The binder covered a helical, largely acidic surface on a HEAT repeat domain-containing protein from Eubacteriales, where glutamates and an aspartate flank a small hydrophobic patch.

Target sequence: MLFSKKTPEEKMEKLVHRKAWGELSEYMFKDKEHKIALAQALGTSETEEAIDLLMELVESKDQDILEAACESLKKVGDDHNTTELLRILQTIPEENEPLRKKISETIQVLHKRG

Starting design, a 93-residue minibinder: MSRRERERRAKREMAEELHAFIRELIRAAKNPRVKREARILLRYLERNSRRFSMREFRRLFFKAMRVIEEDEPGLEGLERLLLKIFHRYFRRR

Co-folded model of the target and the binder:
Amino acid sequence: MLFSKKTPEEKMEKLVHRKAWGELSEYMFKDKEHKIALAQALGTSETEEAIDLLMELVESKDQDILEAACESLKKVGDDHNTTELLRILQTIPEENEPLRKKISETIQVLHKRG
Amino acid sequence: MSRRERERRAKREMAEELHAFIRELIRAAKNPRVKREARILLRYLERNSRRFSMREFRRLFFKAMRVIEEDEPGLEGLERLLLKIFHRYFRRR
């Protein structure tokens, strides 16, 4: 039983492959662990729809979710995506250095790509 | 009824449901920051929803969910309600 059942992560990866953006968007309403898995699954798709959802996950401003979303953006994003990350960075208090550092680091990586 | 008219009707109905939802969030939340953020969302909806695309409505659902997540506990019923409204308009997209 256990080994025949799909994990949430496996289900999300299948949904990304199928480009089922509506179903994927429902994970935005679930707990932190689901959102981290969603961020990771979106990193397998170089589509505008996946990047849009990754940006929404960055806006959660939770350190773990934001880190997962930023790592996926490093995989599938490019220099065109840095403007939105700069906007999000401006909404984060200056004292929240870990969040700001992760976004800044991601911007640097994407900017060098293109 | 045409596809364009069905979409306009869906947007109107969705705006009405979100409006009622956000008003209930403002009433039910105990955290002043959550109330303030929910009021900002309500005004944004009132001023702009007639021009919203479906993508802009989707983004508003995500913003509303983030506002709820700041006022734990006691709002789990509202979280479920927001998802039910979202399902009605976005499940098949």
């Amino acid at each position: 039983m256990l080994f025949s059942k799909k994990t949430p992560e496996e289900k999300m990866e299948k949904l990304v492959h199928r480009k089922a953006w509506g179903e994927l968007s429902e994970y935005m309403f679930k707990d932190k662990e689901h959102k981290i898995a969603l961020a990771q699954a979106l990193g397998t798709s170089e589509t505008e729809e996946a990047i849009d959802l990754l940006m929404e996950l960055v806006e959660s401003k939770d350190q773990d979710i934001l880190e997962a979303a930023c790592e996926s953006l490093k995989k599938v994003g490019d220099d065109h995506n840095t403007t939105e990350l700069l906007r999000i960075l401006q909404t984060i208090p200056e004292e929240n250095e870990p969040l700001r550092k992760k976004i800044s680091e991601t911007i640097q990586v994407l900017h060098k790509r293109g | 009824m045409s596809r364009r008219e069905r979409e306009r009707r869906a947007k109107r109905e969705m705006a009405e449901e979100l409006h009622a939802f956000i008003r209930e969030l403002i009433r039910a939340a105990k955290n002043p920051r959550v109330k303030r953020e929910a009021r900002i969302l309500l005004r944004y909806l009132e001023r702009n929803s007639r021009r919203f695309s479906m993508r802009e409505f989707r983004r508003l659902f995500f913003k509303a969910m983030r506002v709820i997540e700041e006022d734990e506990p006691g709002l789990e019923g509202l979280e479920r309600l927001l998802l039910k409204i979202f399902h009605r308009y976005f499940r098949r997209r």

The structures and effects described here all came from a model that predicts and rates interfaces, and none was confirmed by experiment.

At the start, the binder's third helix laid Phe62 and Met65 against target Phe29, and its fourth helix added Leu82, Leu83 and Phe86. Around this core, binder Arg55, Arg59, Arg66 and Glu69 formed salt bridges. Each step made one mutation in the reference, meaning the best design up to that point, and was judged against it.

The first step, R59Y, was predicted to be strongly damaging. Binder Arg59, in the third helix, had rested against target Glu56 and formed a salt bridge with it. With tyrosine there, the binder could not be placed reliably, perhaps because a neutral ring cannot replace that charge pair.

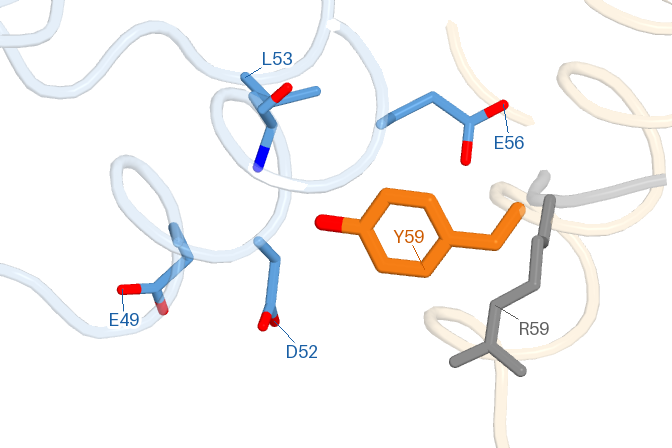
R59Y, with the old side chain in gray, the new one in orange, and target Glu49, Asp52, Leu53 and Glu56 in blue. In every panel, a dashed line is a polar contact in that particular model; only those that persist from model to model count as bonds in the text.

F86A, in the fourth helix, was also predicted to be severely damaging. The binder's phenylalanine had covered target Ser25, Glu26 and Phe29, and the variant had no dependable binding mode. A methyl group probably left too much of that surface bare.

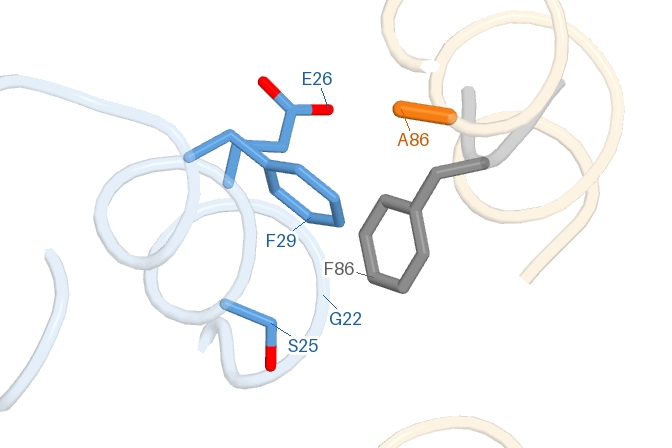
F86A laid onto the reference pose, with target Gly22, Ser25, Glu26 and Phe29.

For F86L, the prediction was again a highly damaging effect. Leucine is hydrophobic and much larger than alanine, yet the docking was still uncertain. This suggested that target Ser25, Glu26 and Phe29 called for the reach or flat face of a ring.

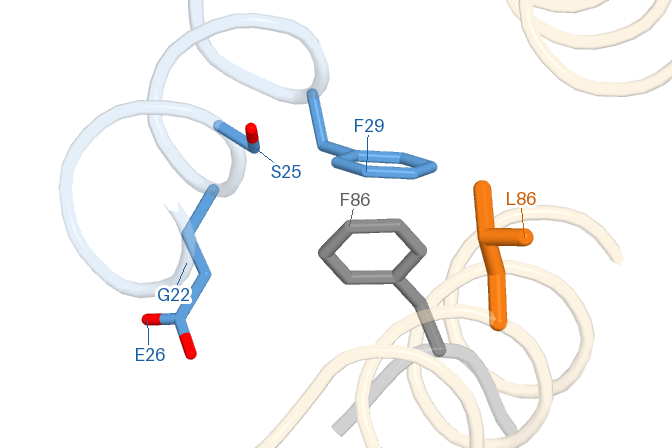
F86L overlaid on the reference pose, beside target Gly22, Ser25, Glu26 and Phe29.

L83A, in the same helix, was predicted to be strongly advantageous and became the reference. Binder Leu83 had touched target Glu26 and Phe29, whereas alanine touched only Phe29. Losing a contact does not by itself explain the gain, but leucine may have crowded the glutamate or shielded its charge from water.

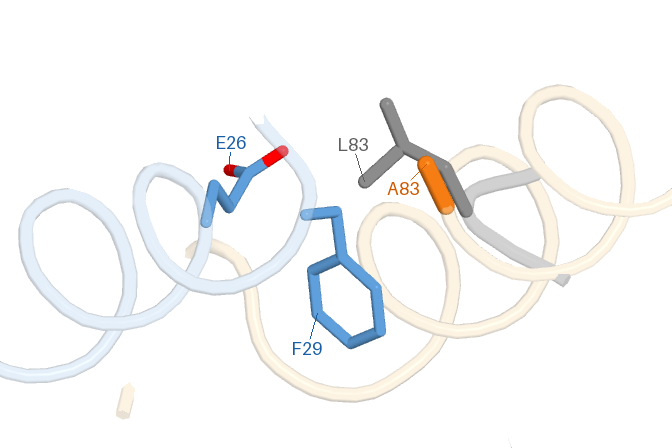
L83A, with target Glu26 and Phe29.

Against this new reference, A83E was predicted to be damaging. The glutamate kept the contact with target Phe29 and added a salt bridge to target Lys30. Binder Arg59 also gained bridges to target Glu59 and Glu84, and binder Arg66 to target Glu59. These additions do not account for the result, although a carboxylate may be costly to hold beside the hydrophobic core.

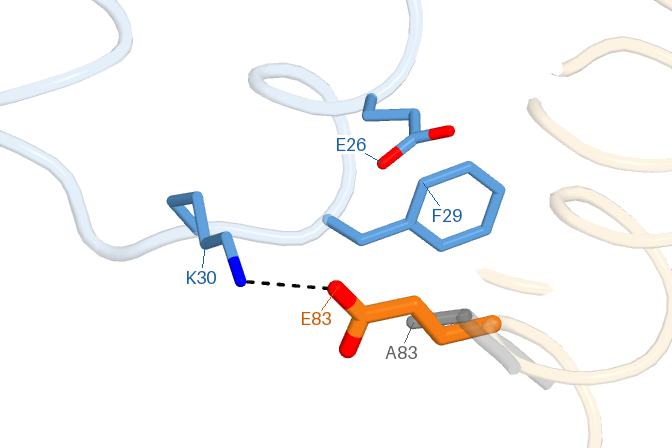
A83E, with target Glu26, Phe29 and Lys30.

R66Q, in the third helix, came out as damaging in the prediction. Binder Arg66 had paired with target Glu56 and leaned on Glu59, while glutamine only grazed target Glu59 and Ser60. Binder Arg59 picked up a salt bridge to target Glu59, which apparently did not make up for the missing charge.

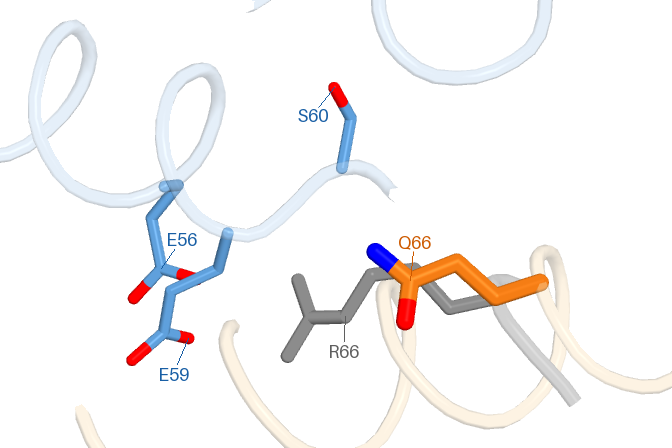
R66Q, with target Glu56, Glu59 and Ser60.

The mutation L82V was predicted to be very damaging. Binder Leu82 had pressed against target Phe29 from the fourth helix, and with valine no convincing complex emerged. The shorter side chain, branched next to the backbone, may have fallen short of the ring or suited the helix less well.

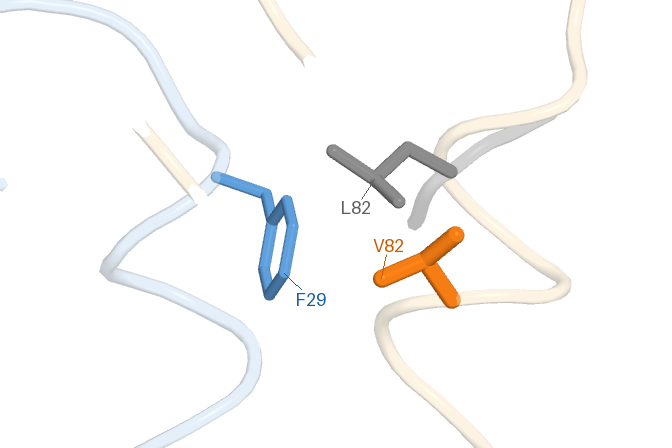
L82V beside target Phe29.

F86M had a severely damaging predicted effect. Methionine is long and flexible, but when it replaced the binder ring lying over target Ser25, Glu26 and Phe29, the placement became unreliable. Together with the alanine and leucine results, this pointed to a need for aromatic shape as well as hydrophobicity.

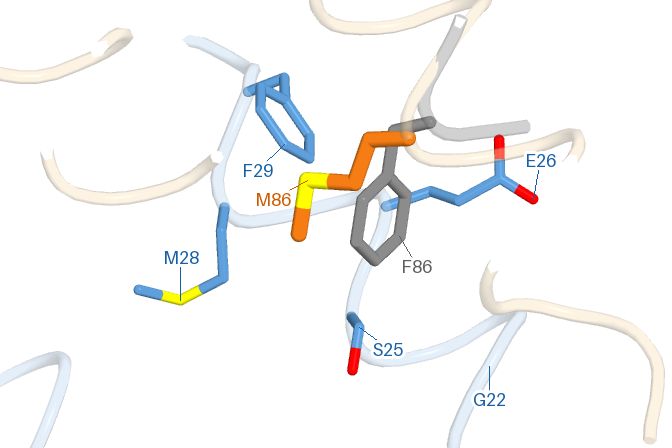
F86M laid onto the reference pose, with target Gly22, Ser25, Glu26, Met28 and Phe29.

The charge reversal E69K was predicted to be damaging. Binder Glu69, in the third helix, had formed a salt bridge with target Lys35, and the new lysine found no lasting partner on the target. Although the site is mostly acidic, this edge is basic and probably repelled it.

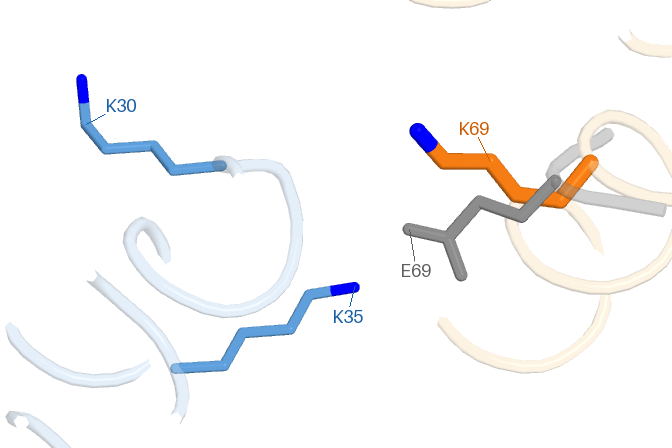
E69K, with target Lys30 and Lys35.

At the same position, E69Y was predicted to be strongly damaging. Tyrosine likewise removed the charge that had paired with target Lys35, and this time the whole arrangement was in doubt. Both mutations argued for an acid here, but the contacts do not show why the neutral ring fared worse than lysine.

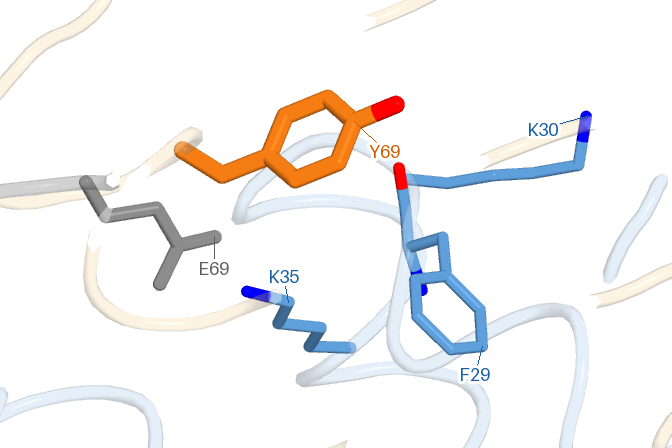
E69Y overlaid on the reference pose, near target Phe29, Lys30 and Lys35.

The prediction for A83Y was that it would be damaging. Tyrosine lay against target Glu26 and Phe29 and donated a hydrogen bond to the glutamate, but binder His87 lost its packing against that same residue. As with leucine and glutamate, a larger side chain at position 83 seemed to cost more than its extra contacts returned.

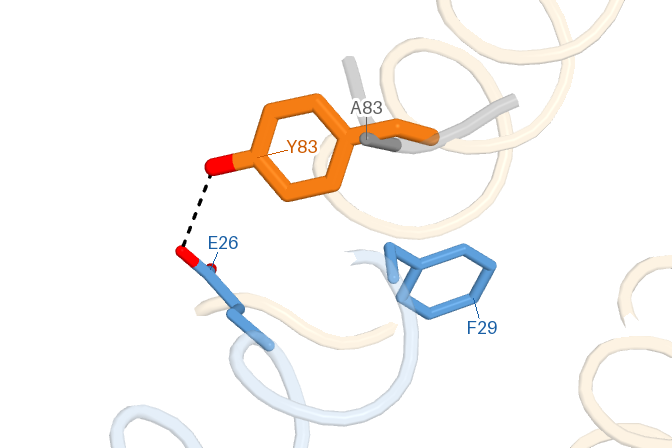
A83Y, with target Glu26 and Phe29.

F62N was predicted to be highly damaging. From the third helix, binder Phe62 had occupied the middle of the site, among target Ser25, Met28, Phe29, Leu53 and Glu56. The asparagine variant could not be docked with confidence, presumably because a small polar amide neither fills that space nor suits its hydrophobic lining.

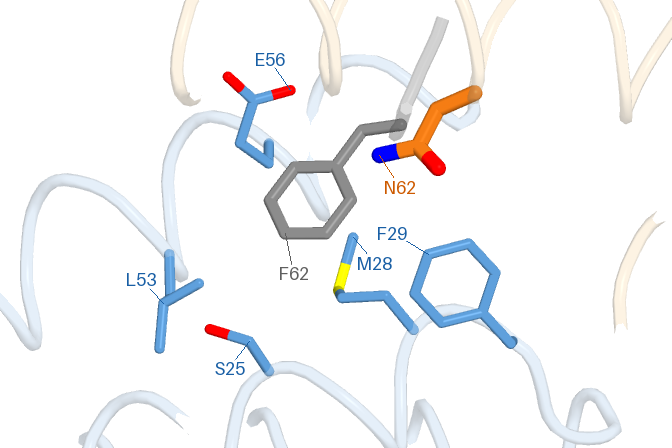
F62N laid onto the reference pose, among target Ser25, Met28, Phe29, Leu53 and Glu56.

With L82I, the predicted effect was severely damaging. Isoleucine has the same volume as the binder leucine that had met target Phe29, yet it gave no trustworthy complex. Since valine shares its branching beside the backbone, shape or helix preference seemed a likelier cause than size alone.

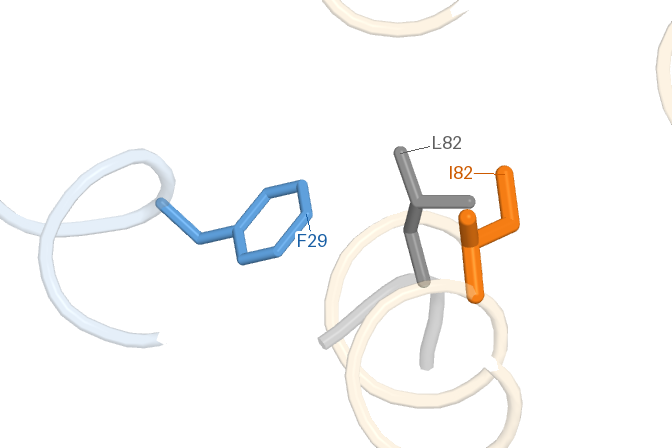
L82I beside target Phe29.

R58Y, in the third helix, was predicted to be very damaging. In the reference, binder Arg58 made a salt bridge with target Asp52, and tyrosine left the binder's position unresolved. As at neighbouring position 59, the likely problem was trading a flexible cation for a neutral ring opposite an acid.

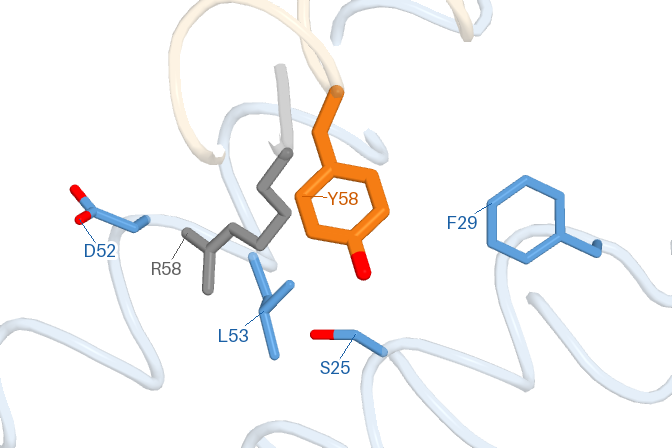
R58Y overlaid on the reference pose, with target Ser25, Phe29, Asp52 and Leu53.

F61W also came out as strongly damaging in the prediction. Binder Phe61 had only brushed target Phe29, so its contacts hardly explain why no reliable binding mode remained. The larger indole may have disturbed the packing of the binder's own helices.

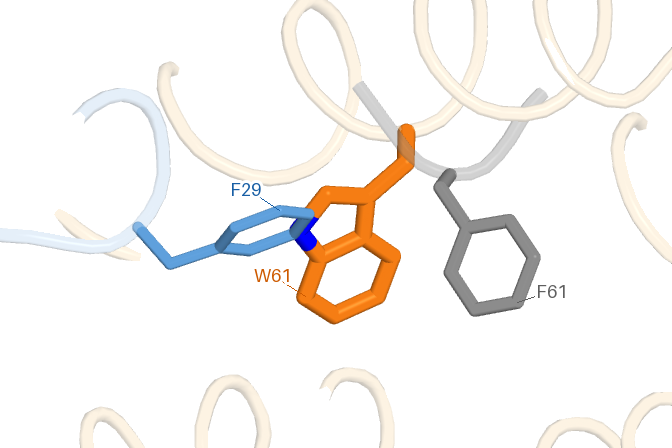
F61W beside target Phe29.

R66Y was predicted to be highly damaging. The tyrosine made a hydrogen bond to the backbone of target Glu56 and rested on target Ser60, replacing the arginine's salt bridge to Glu56 and its packing on Glu59. Neutral contacts appeared to be a poor substitute for positive charge in this acidic region.

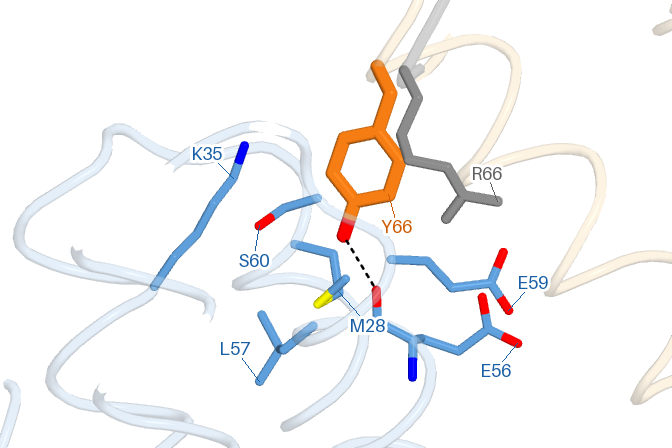
R66Y, with target Met28, Lys35, Glu56, Leu57, Glu59 and Ser60.

For R66S, too, the predicted effect was severely damaging. Serine offers neither the charge nor the length with which binder Arg66 had reached target Glu56 and Glu59, and the docking became uncertain. Glutamine, tyrosine and serine differ widely in size, so their shared lack of charge was the simplest explanation.

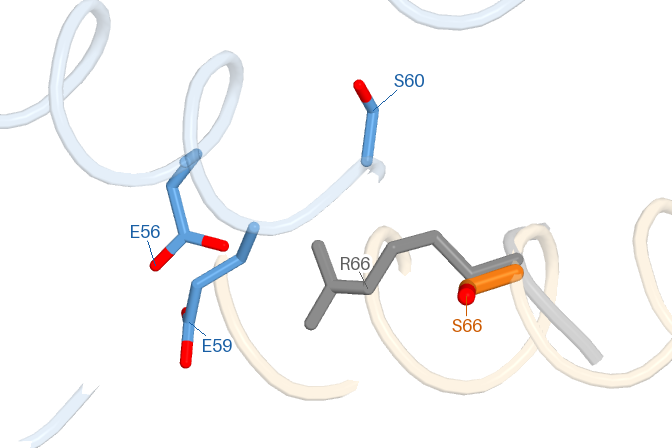
R66S, with target Glu56, Glu59 and Ser60.

R91H, in the loop after the fourth helix, was predicted to be advantageous and joined L83A in the reference. Binder Arg91 had only skimmed target Glu23 and Glu26, whereas histidine settled against Glu23 and formed a hydrogen bond with Glu26. A compact polar ring probably fitted this edge better than a long cation that had formed no salt bridge.

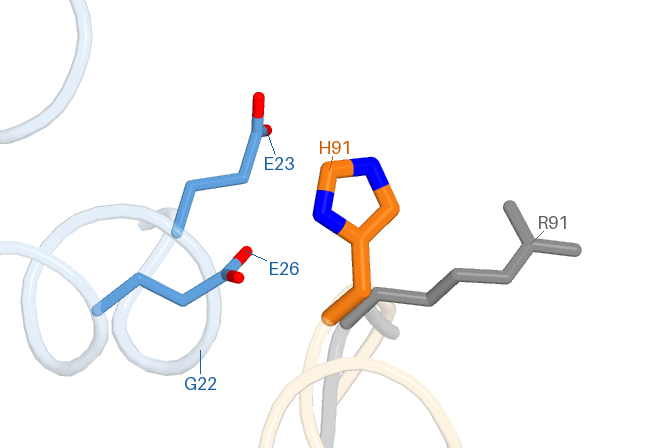
R91H, with target Gly22, Glu23 and Glu26.

Made in that reference, A83P was predicted to be strongly damaging. Proline still touched target Phe29, as alanine had, but binder Phe62 lost its contact with target Ser25 while binder Arg55 gained packing on target Asp52. Proline lacks the backbone hydrogen that a helix uses, so it may have distorted the fourth helix and shifted the interface.

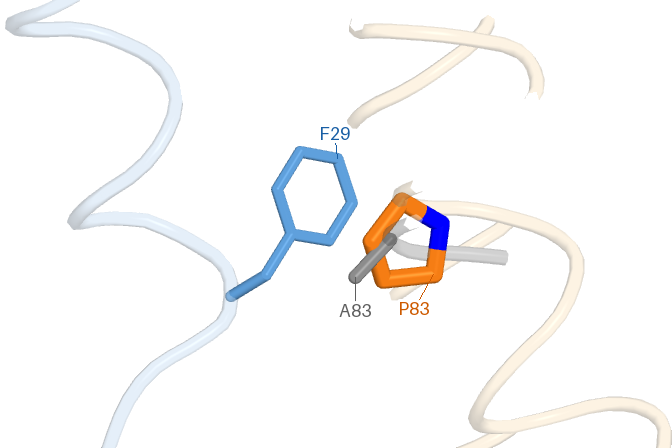
A83P beside target Phe29.

The best design carried L83A and R91H, which together were predicted to be strongly advantageous relative to the start, and its interface was modelled with confidence.

Final sequence: MSRRERERRAKREMAEELHAFIRELIRAAKNPRVKREARILLRYLERNSRRFSMREFRRLFFKAMRVIEEDEPGLEGLERLLAKIFHRYFHRR

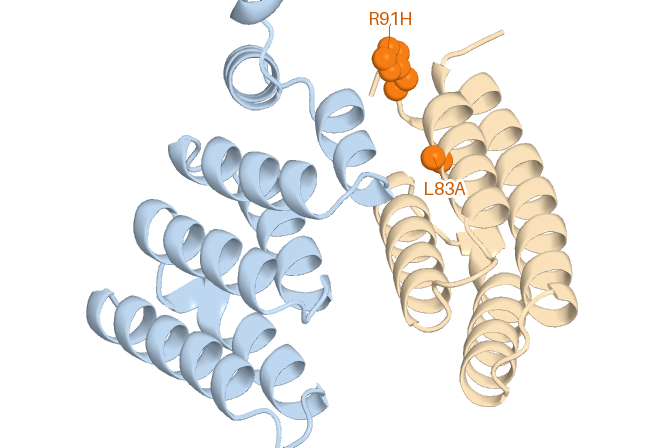
The whole final complex, with the target in pale blue, the binder in pale orange and the side chains that differ from the start as orange spheres.

Overall, the predictions favored a closely fitted hydrophobic core around target Phe29. On the binder, that meant phenylalanine at positions 62 and 86, leucine rather than valine or isoleucine at 82, and a small, helix-friendly alanine at 83. Binder Met65 also lay against Phe29 but was never varied.

Around the core, they favored charges matched to their local partners: binder Arg58 facing target Asp52, binder Arg59 and Arg66 facing target Glu56, and binder Glu69 facing target Lys35. At binder position 91, they preferred a histidine that engaged target Glu23 and Glu26. Binder Arg55 and His87 kept their bonds to target Asp52 and Glu26, respectively, though their importance went untested.

The predictions disfavored replacing the core rings with non-aromatic side chains, exchanging salt bridges for neutral or like-charged residues, enlarging binder Phe61 to tryptophan, and putting bulk or proline at position 83. Added contacts alone were a poor guide to predicted binding on this surface, where the shape and charge of each side chain appeared to matter more.